The target was a flavodoxin from Bacteroidota: MSKIGLFFGPEKGSVHRAAEKVAAAIGEDQVDMISVNNATASDLEKYDKIIFGISTVGKETWDSEYSNTDWAKFFPEVSKAAYKGQVVAIFGLGDHITYPEHFVNAIGRLAKELMKQNVKLVGSVSPEGYEFDDSEALIDGQFAGLPLDEDFEPELTDERIAAWLQSIQPDFGF

The starting binder was a nanobody: DVQLQASGGGSVQAGGSLRLSCVASQNVSSFLGVGWYRQVPGSQRERVALIKTGEILYAGSVEGRFTISRDNAKNSIYLQMNNLKPEDSAVYYCRAADRKFYWGQGTQVTVSS

Here is the predicted structure of the unmutated complex.
């Protein structure tokens, strides 16, 4: 039985801590945690089951949408990989107070790229319970992955992760 | 339920100043963020200024000209607008946020050349 590849970035911040919570909830012996800073398309191809952890919060300039240099380098590798029907899920950080008009847009960008690929994207989340103005992550009325707000709603993270993992468990097999 | 009352709009010549006020029905320090937005007819509402924990942010178009502040004793949020330009003409809305967003009624600012 192959392990789940959990590709996350950047390291040493809120997305890393959220990825650790996800891995612990699944079972750390079932998950390889991989920083996107060190990853390539061939690393993605090793896994039948993939979780992505992405941050949409960048530098604190209100005119900038965000900057995520680790993911900017890795995103072309996501596009290059030769997928073979992998089961894929996304979680991502957002800041609904500062960026309500671009809430978790990186989830949406990654999801739209993966939808072009030979993968089974699972783990959509109802927007009920989230406050925001607009998001590219809304596809057919659902977030294409799990939004987490570690800046202003960190107390909800554990229950959001638990419910989301329960929803993807049938496809992931953990 | 939270209510916000915005006031202080008006007409002014370019280069002039206005001060907008927004009075909240509860303690403004209890919100995670308080701020000002503006909208011209036919456009999306745009960000102007935000106070959040430990930071104040401004839109680039108002940087150096506008100052947001709050007075917790008066449950009020202010926007001091200096060196006004015709492109600053808009309806201005105050906003408070916790897990929900609360909007004030708009106050019209009109800047003539």
């Amino acid at each position: 039985m192959s392990k789940i590849g959990l590709f996350f970035g950047p390291e040493k911040g809120s997305v890393h801590r959220a990825a650790e919570k996800v891995a612990a909830a699944i079972g750390e012996d079932q998950v390889d945690m991989i920083s996107v800073n060190n990853a390539t398309a061939s690393d993605l191809e090793k896994y039948d089951k993939i979780i992505f952890g992405i941050s949409t919060v960048g530098k604190e300039t209100w005119d900038s949408e965000y900057s995520n240099t680790d993911w900017a380098k890795f995103f072309p590798e996501v596009s290059k990989a030769a997928y073979k029907g992998q089961v894929v899920a996304i979680f991502g950080l957002g800041d609904h107070i500062t960026y309500p008009e671009h809430f978790v847009n990186a989830i949406g960008r990654l999801a739209k790229e993966l939808m072009k690929q030979n993968v089974k994207l699972v783990g959509s989340v109802s927007p009920e319970g989230y406050e925001f103005d607009d998001s590219e992550a809304l596809i057919d009325g659902q977030f294409a992955g799990l939004p987490l707000d570690e800046d202003f709603e960190p107390e909800l993270t554990d229950e959001r992760i638990a419910a989301w993992l329960q929803s993807i468990q049938p496809d992931f097999g953990f | 339920d939270v209510q916000l009352q915005a006031s202080g709009g008006g007409s002014v010549q370019a280069g002039g100043s206005l001060r907008l006020s927004c009075v909240a029905s509860q303690n403004v320090s209890s919100f995670l963020g308080v701020g000002w937005y503006r909208q011209v007819p036919g456009s999306q509402r745009e960000r102007v200024a935000l106070i959040k924990t430990g930071e104040i942010l401004y839109a680039g178009s108002v940087e150096g000209r506008f100052t947001i502040s709050r007075d917790n004793a008066k449950n009020s949020i202010y926007l001091q607008m200096n060196n006004l330009k015709p492109e600053d003409s808009a309806v201005y809305y105050c906003r408070a946020a916790d897990r929900k967003f609360y909007w004030g009624q708009g106050t019209q600012v009109t800047v003539s050349s």

The site was made mostly of target loops, including Trp62 and Asp63, the stretch from Asp95 to Glu101, Glu131 to Asp133, and Asp151 to Glu153. It mixed acidic side chains with hydrophobic ones such as Trp62, Ile97 and Phe152. Residues are numbered sequentially along each chain, not by an antibody scheme. All structures and effects described here are a structural model's predictions, plausible but untested.

## Variant 1: D98G

The D98G variant was predicted to bind more strongly than the starting design. The binder's Asp98, in CDR3, had only grazed the target's His96 and Ile97, whereas glycine made a backbone hydrogen bond to His96. Removing a negative charge near an acidic surface may have helped, as may glycine's flexibility. The edit was kept.

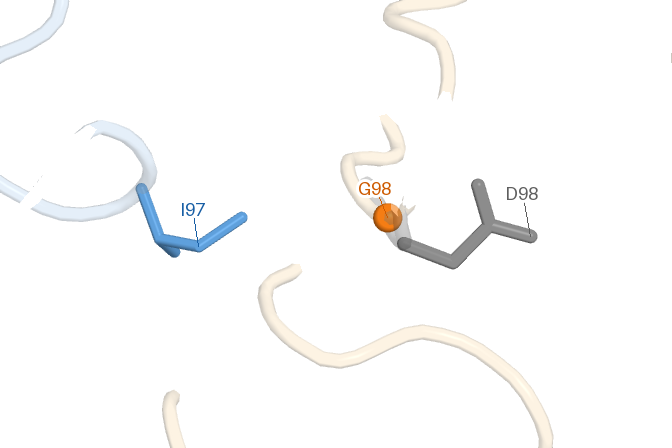
D98G beside the target's Ile97, with the old side chain in gray, the new one in orange and target residues in blue. Throughout, dashed lines are the polar contacts of just the one model drawn; the text goes by what most predictions agree on, which may be fewer bonds.

## Variant 2: G33A, Y58F and F101Q

Predicted affinity after G33A, Y58F and F101Q fell sharply, and the binder had no reliable placement. Its Gly33 in CDR1 and Tyr58 in CDR2 had made little contact, but Phe101 in CDR3 had rested against the target's His96, Pro100 and Glu131 to Asp133. Losing that ring was a plausible cause, though the edits could not be separated. All were dropped.

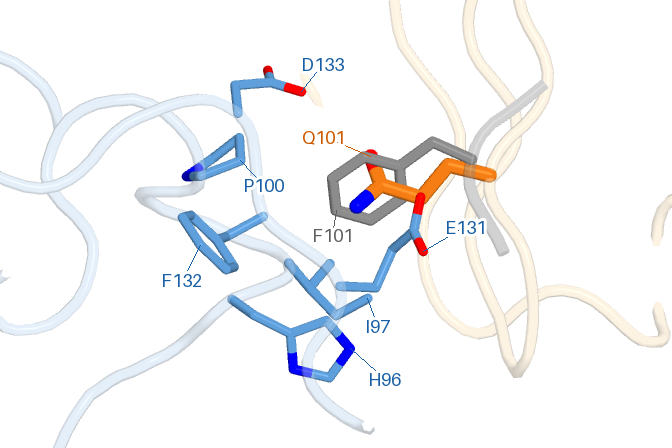
F101Q laid onto the earlier design's pose, near the target's His96, Pro100 and Phe132.

## Variant 3: L32N

L32N made the binder more potent in the model than the best design so far. In CDR1, Asn32 lay against the target's Ile97 and Phe152 just as leucine had, and the hydrogen bond from the binder's Gly98 disappeared. The contacts did not explain the gain, but the edit was carried forward.

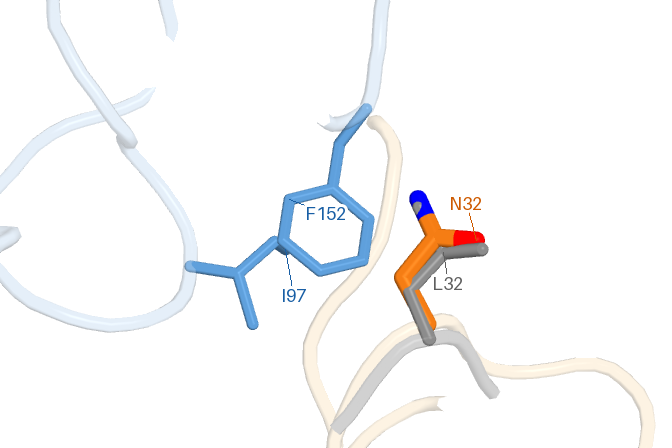
L32N beside the target's Ile97 and Phe152.

## Variant 4: L57Q

The L57Q variant appeared, by prediction, to bind far less strongly than the best design so far. Glutamine still touched the target's Trp62 from CDR2, but a polar amide was probably a poorer partner for the indole ring than leucine. In the binder's framework, Gly60 lost its backbone hydrogen bond to the target's Asp63, while Arg47 gained one to the backbone of the target's Thr98. Leucine stayed.

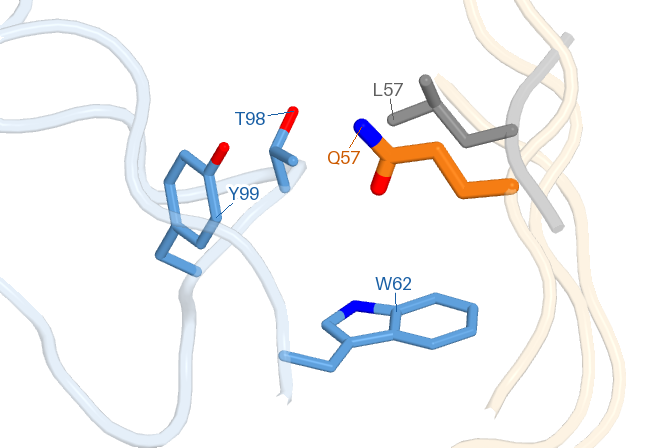
L57Q near the target's Trp62, Thr98 and Tyr99.

## Variant 5: T53D, Y58F and F101Y

Computed affinity after T53D, Y58F and F101Y was greatly reduced, with no dependable binding position. T53D added a negative charge to CDR2 where threonine had brushed the target's Phe152, close to acidic residues. Y58F removed a hydroxyl near the target's Trp62, and F101Y added one to a ring in extensive contact with the target. Any of these might have been responsible, and none was kept.

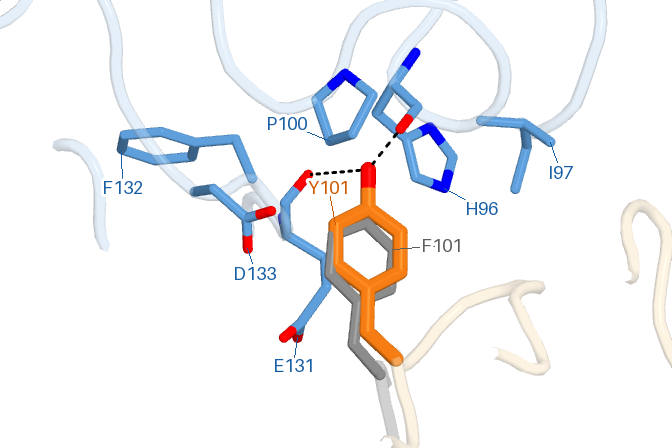
F101Y near the target's His96, Pro100 and Phe132.

## Variant 6: A97L

A97L was expected to make the binder more potent. Alanine in CDR3 had hardly reached the target's Ile97, while leucine settled against it, a natural pairing of greasy side chains. The binder's Arg95 also gained a salt bridge to the target's Asp133, and its Arg47 and Lys52 made new contacts with the target's Thr98. Although the binder's Leu50, Leu57 and Gly60 lost their hold on the Trp62 loop, this became the best design so far.

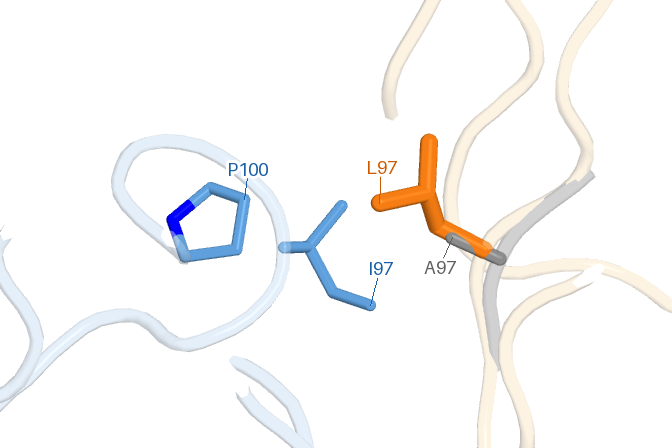
A97L beside the target's Ile97 and Pro100.

## Variant 7: L97F

The L97F variant was predicted to bind less strongly than the best design so far. Phenylalanine still met the target's Ile97, and the contacts with the Trp62 loop returned. However, the binder's Arg99 lost its salt bridge to the target's Glu155, and its Phe101 lost a backbone hydrogen bond to the target's Glu131. The larger ring may have nudged CDR3 out of place, so leucine remained.

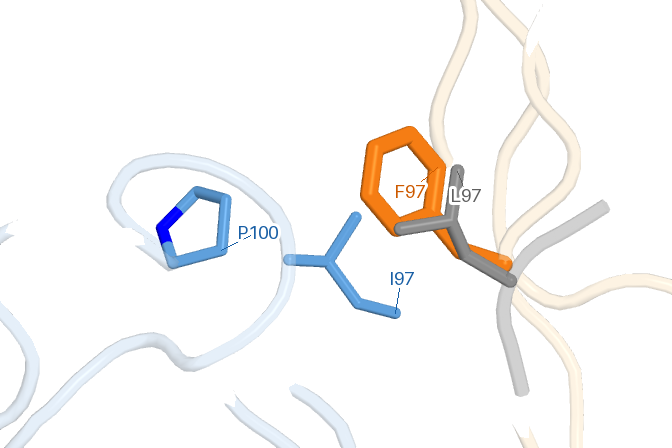
L97F beside the target's Ile97 and Pro100.

## Variant 8: K100S

Modelled affinity after K100S was reduced. Both lysine and serine made only glancing contact with the target's Glu131, yet the neighbors in CDR3 suffered: Arg99 lost its salt bridge to Glu155, and Phe101 its hydrogen bond to Glu131. A long, positive side chain may have helped hold this loop against the acidic surface. The edit was discarded.

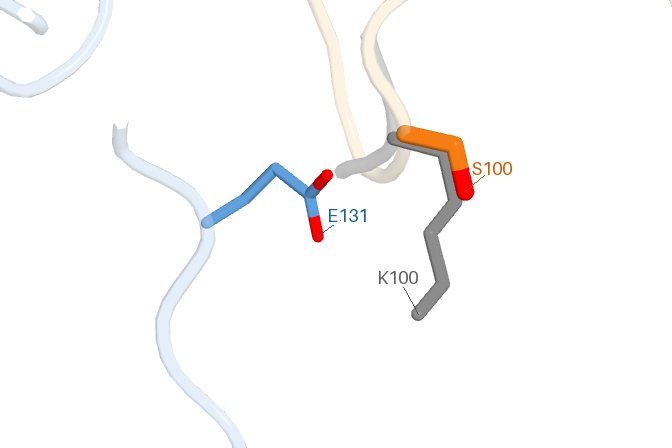
K100S near the target's Glu131.

## Variant 9: N32Y

N32Y left the binder far less potent in the model. Tyrosine kept asparagine's contacts with the target's Ile97 and Phe152 and also reached His96. The extra contact brought no benefit, perhaps because the ring was too bulky for this spot. Asparagine stayed.

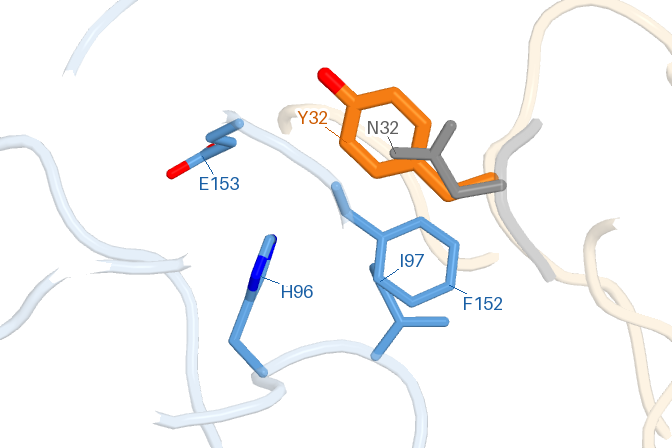
N32Y among the target's His96, Ile97, Phe152 and Glu153.

## Variant 10: R95Q

The R95Q variant was predicted to bind much more weakly and could not be placed reliably. The binder's Arg95, at the base of CDR3, had formed a salt bridge with the target's Asp133. Shorter, neutral glutamine could not replace it, suggesting that the charge pair was an important anchor. Arginine was retained.

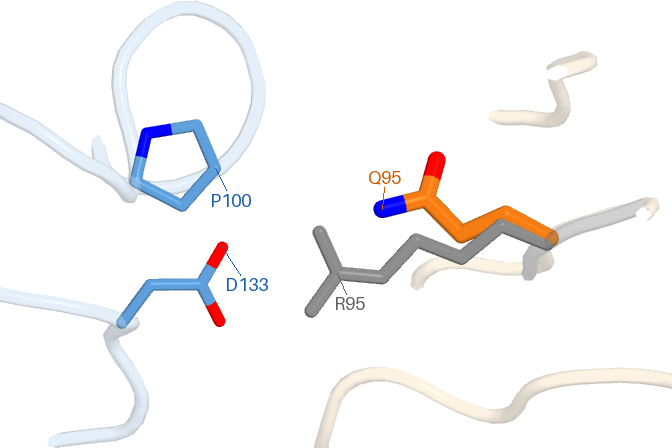
R95Q laid onto the earlier design's pose, near the target's Pro100 and Asp133.

## Variant 11: G33M, R95G and F101E

Expected affinity after G33M, R95G and F101E dropped steeply, and no trustworthy complex emerged. Together the edits added bulk near the target's Ile97, removed the salt bridge to its Asp133, and put an acid beside its Glu131 in place of a ring. Each was a plausible liability, and all were rejected.

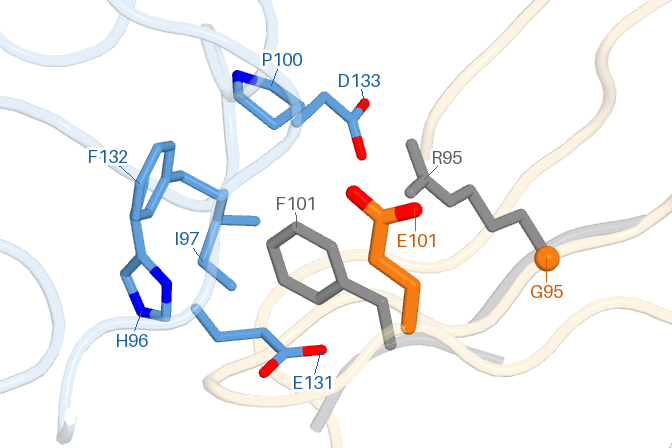
F101E and R95G laid onto the earlier design's pose, near the target's Pro100, Glu131 and Asp133.

## Variant 12: K100R

K100R left the binder's predicted potency about the same. Like lysine, arginine only skimmed the target's Glu131. Set beside the serine result, this suggested that either long, basic side chain would serve. The best design so far kept its lysine.

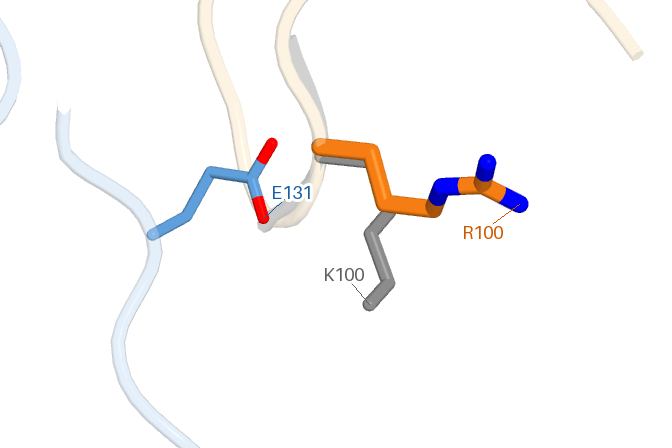
K100R near the target's Glu131.

## Variant 13: N32P, T53R and K100R

The variant with N32P, T53R and K100R was computed to bind more strongly than the best design so far. The binder's Pro32 kept asparagine's contact with the target's Phe152 but left Ile97. Where threonine had scarcely touched Phe152, Arg53 lay against the ring and hydrogen-bonded to the backbone of the target's Asp151. Arg100 stayed peripheral.

The binder's Leu50 and Leu57 returned to the target's Trp62, and its Arg47 moved its hydrogen bond from the target's Thr98 to the Trp62 backbone, while the salt bridge to Glu155 was lost. Since K100R alone had been neutral, the gain probably came from one or both of the other edits. All three were carried forward.

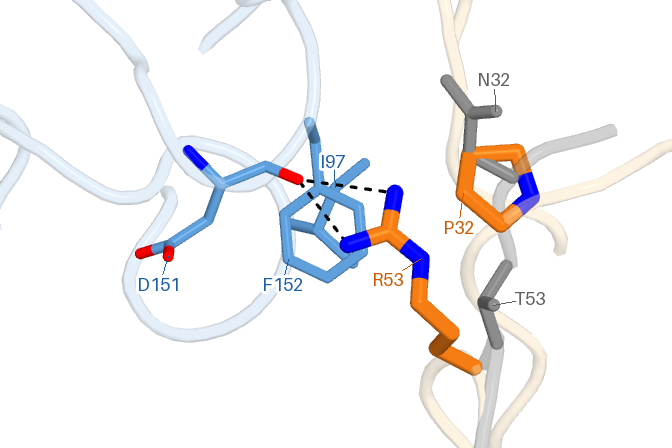
N32P and T53R near the target's Ile97, Asp151 and Phe152.

## Variant 14: R95T, L97M and G98L

Predicted affinity after R95T, L97M and G98L was much lower, with no convincing placement. These CDR3 edits removed the salt bridge to the target's Asp133, swapped the leucine against its Ile97 for a more flexible chain, and added bulk near its His96. Losing arginine alone had already been very costly, so the other edits could not be judged. None was kept.

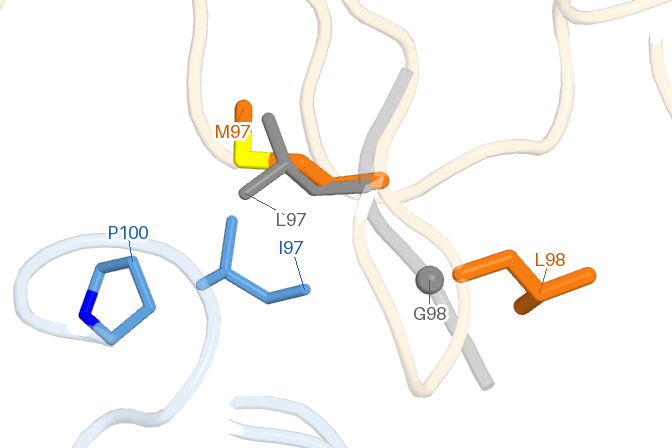
L97M and G98L laid onto the earlier design's pose, near the target's Ile97 and Pro100.

## Variant 15: F101Q

F101Q on its own made the binder far less potent in the model. Phenylalanine had nestled against the target's His96, Pro100, Glu131 and Phe132, whereas glutamine touched only Glu131 and lost the backbone hydrogen bond to it. New polar contacts from the binder's Arg47 and Gly98 did not compensate. The patch seemed to need a broad hydrophobic face, and phenylalanine stayed.

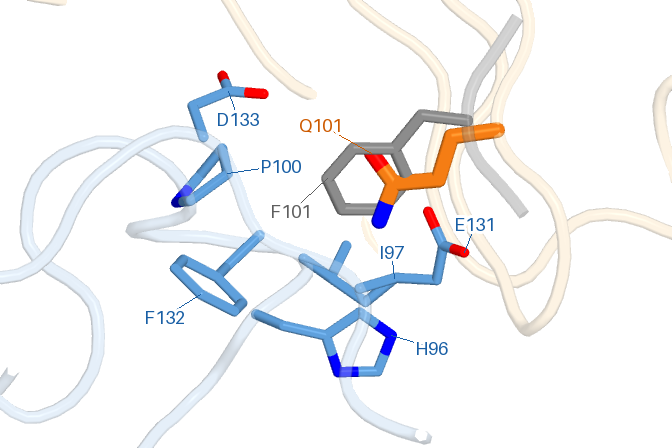
F101Q near the target's His96, Pro100, Glu131 and Phe132.

## Variant 16: E55K, L97W and F101A

The variant with E55K, L97W and F101A was predicted to bind far more weakly, and its position was uncertain. The binder's Glu55, in CDR2, had made no lasting target contact. Tryptophan added bulk where phenylalanine had already fared worse than leucine, and alanine removed the ring at binder position 101. Either could have explained the loss, and all three edits were dropped.

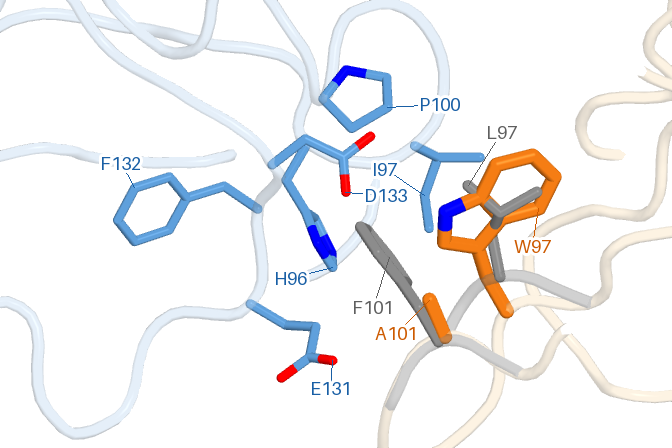
F101A and L97W laid onto the earlier design's pose, near the target's Ile97, Pro100 and Phe132.

## Variant 17: P32I

Computed affinity after P32I fell sharply. Isoleucine touched the target's Ile97 as well as Phe152, but the binder's Arg47 and Leu50 lost contact with the target's Trp62. A bulkier residue in CDR1 may have shifted the whole binder, in keeping with the poorer showings of leucine and tyrosine here. Proline remained.

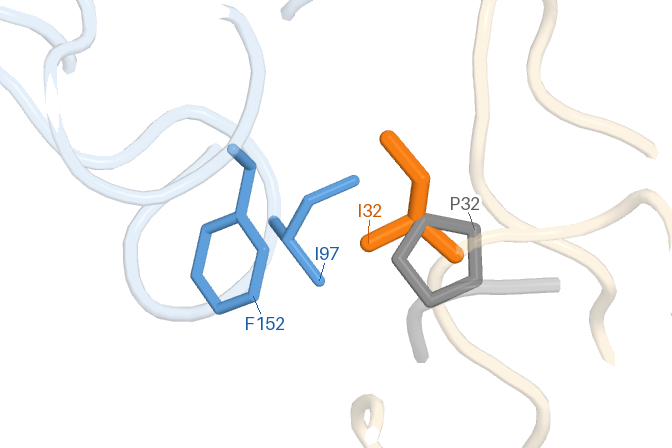
P32I beside the target's Ile97 and Phe152.

## Variant 18: G33F

G33F was expected to make the binder much less potent, and it left no credible binding arrangement. The binder's Gly33 had sat just within reach of the target's Ile97, probably with no room for a ring. The earlier alanine and methionine variants fitted that reading, though both carried other edits. Glycine was retained.

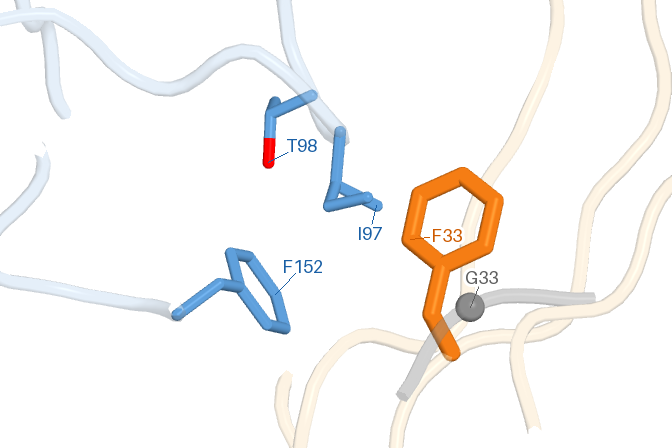
G33F near the target's Ile97, Thr98 and Phe152.

## What this target wants

The best design overall came from variant 13 and differed from the start by L32P, T53R, A97L, D98G and K100R. It was predicted to bind far better than the starting nanobody, with a confidently modelled interface.

Its sequence was: DVQLQASGGGSVQAGGSLRLSCVASQNVSSFPGVGWYRQVPGSQRERVALIKRGEILYAGSVEGRFTISRDNAKNSIYLQMNNLKPEDSAVYYCRALGRRFYWGQGTQVTVSS

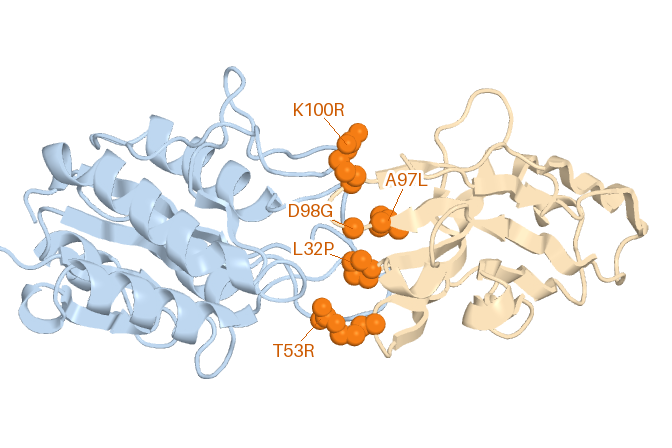
The whole final complex, with the target in pale blue, the binder in pale orange and side chains that differ from the start as orange spheres.

The predictions favored hydrophobic side chains of the right size at the target's greasy patches. The binder's Phe101 covered the target's His96, Pro100 and Phe132, its Leu97 met the target's Ile97, and its Leu50 and Leu57 lay against the target's Trp62.

Around these, they favored positive charge. The binder's Arg95 paired with the target's Asp133, Lys52 with the target's Asp95, and Arg99 with the target's Glu153, while the binder's Arg47 and Arg53 bonded to the target backbone. Of these, only Arg95 was tested alone. Lysine and arginine did about equally well at binder position 100.

Small residues were preferred elsewhere on the binder: proline or asparagine at 32, and glycine at 33 and 98. The changes to avoid, by these predictions, were bulk at 32 or 33, a ring at 97, loss of the positive charge at 95 or 100, and polar replacements for Leu57 or Phe101.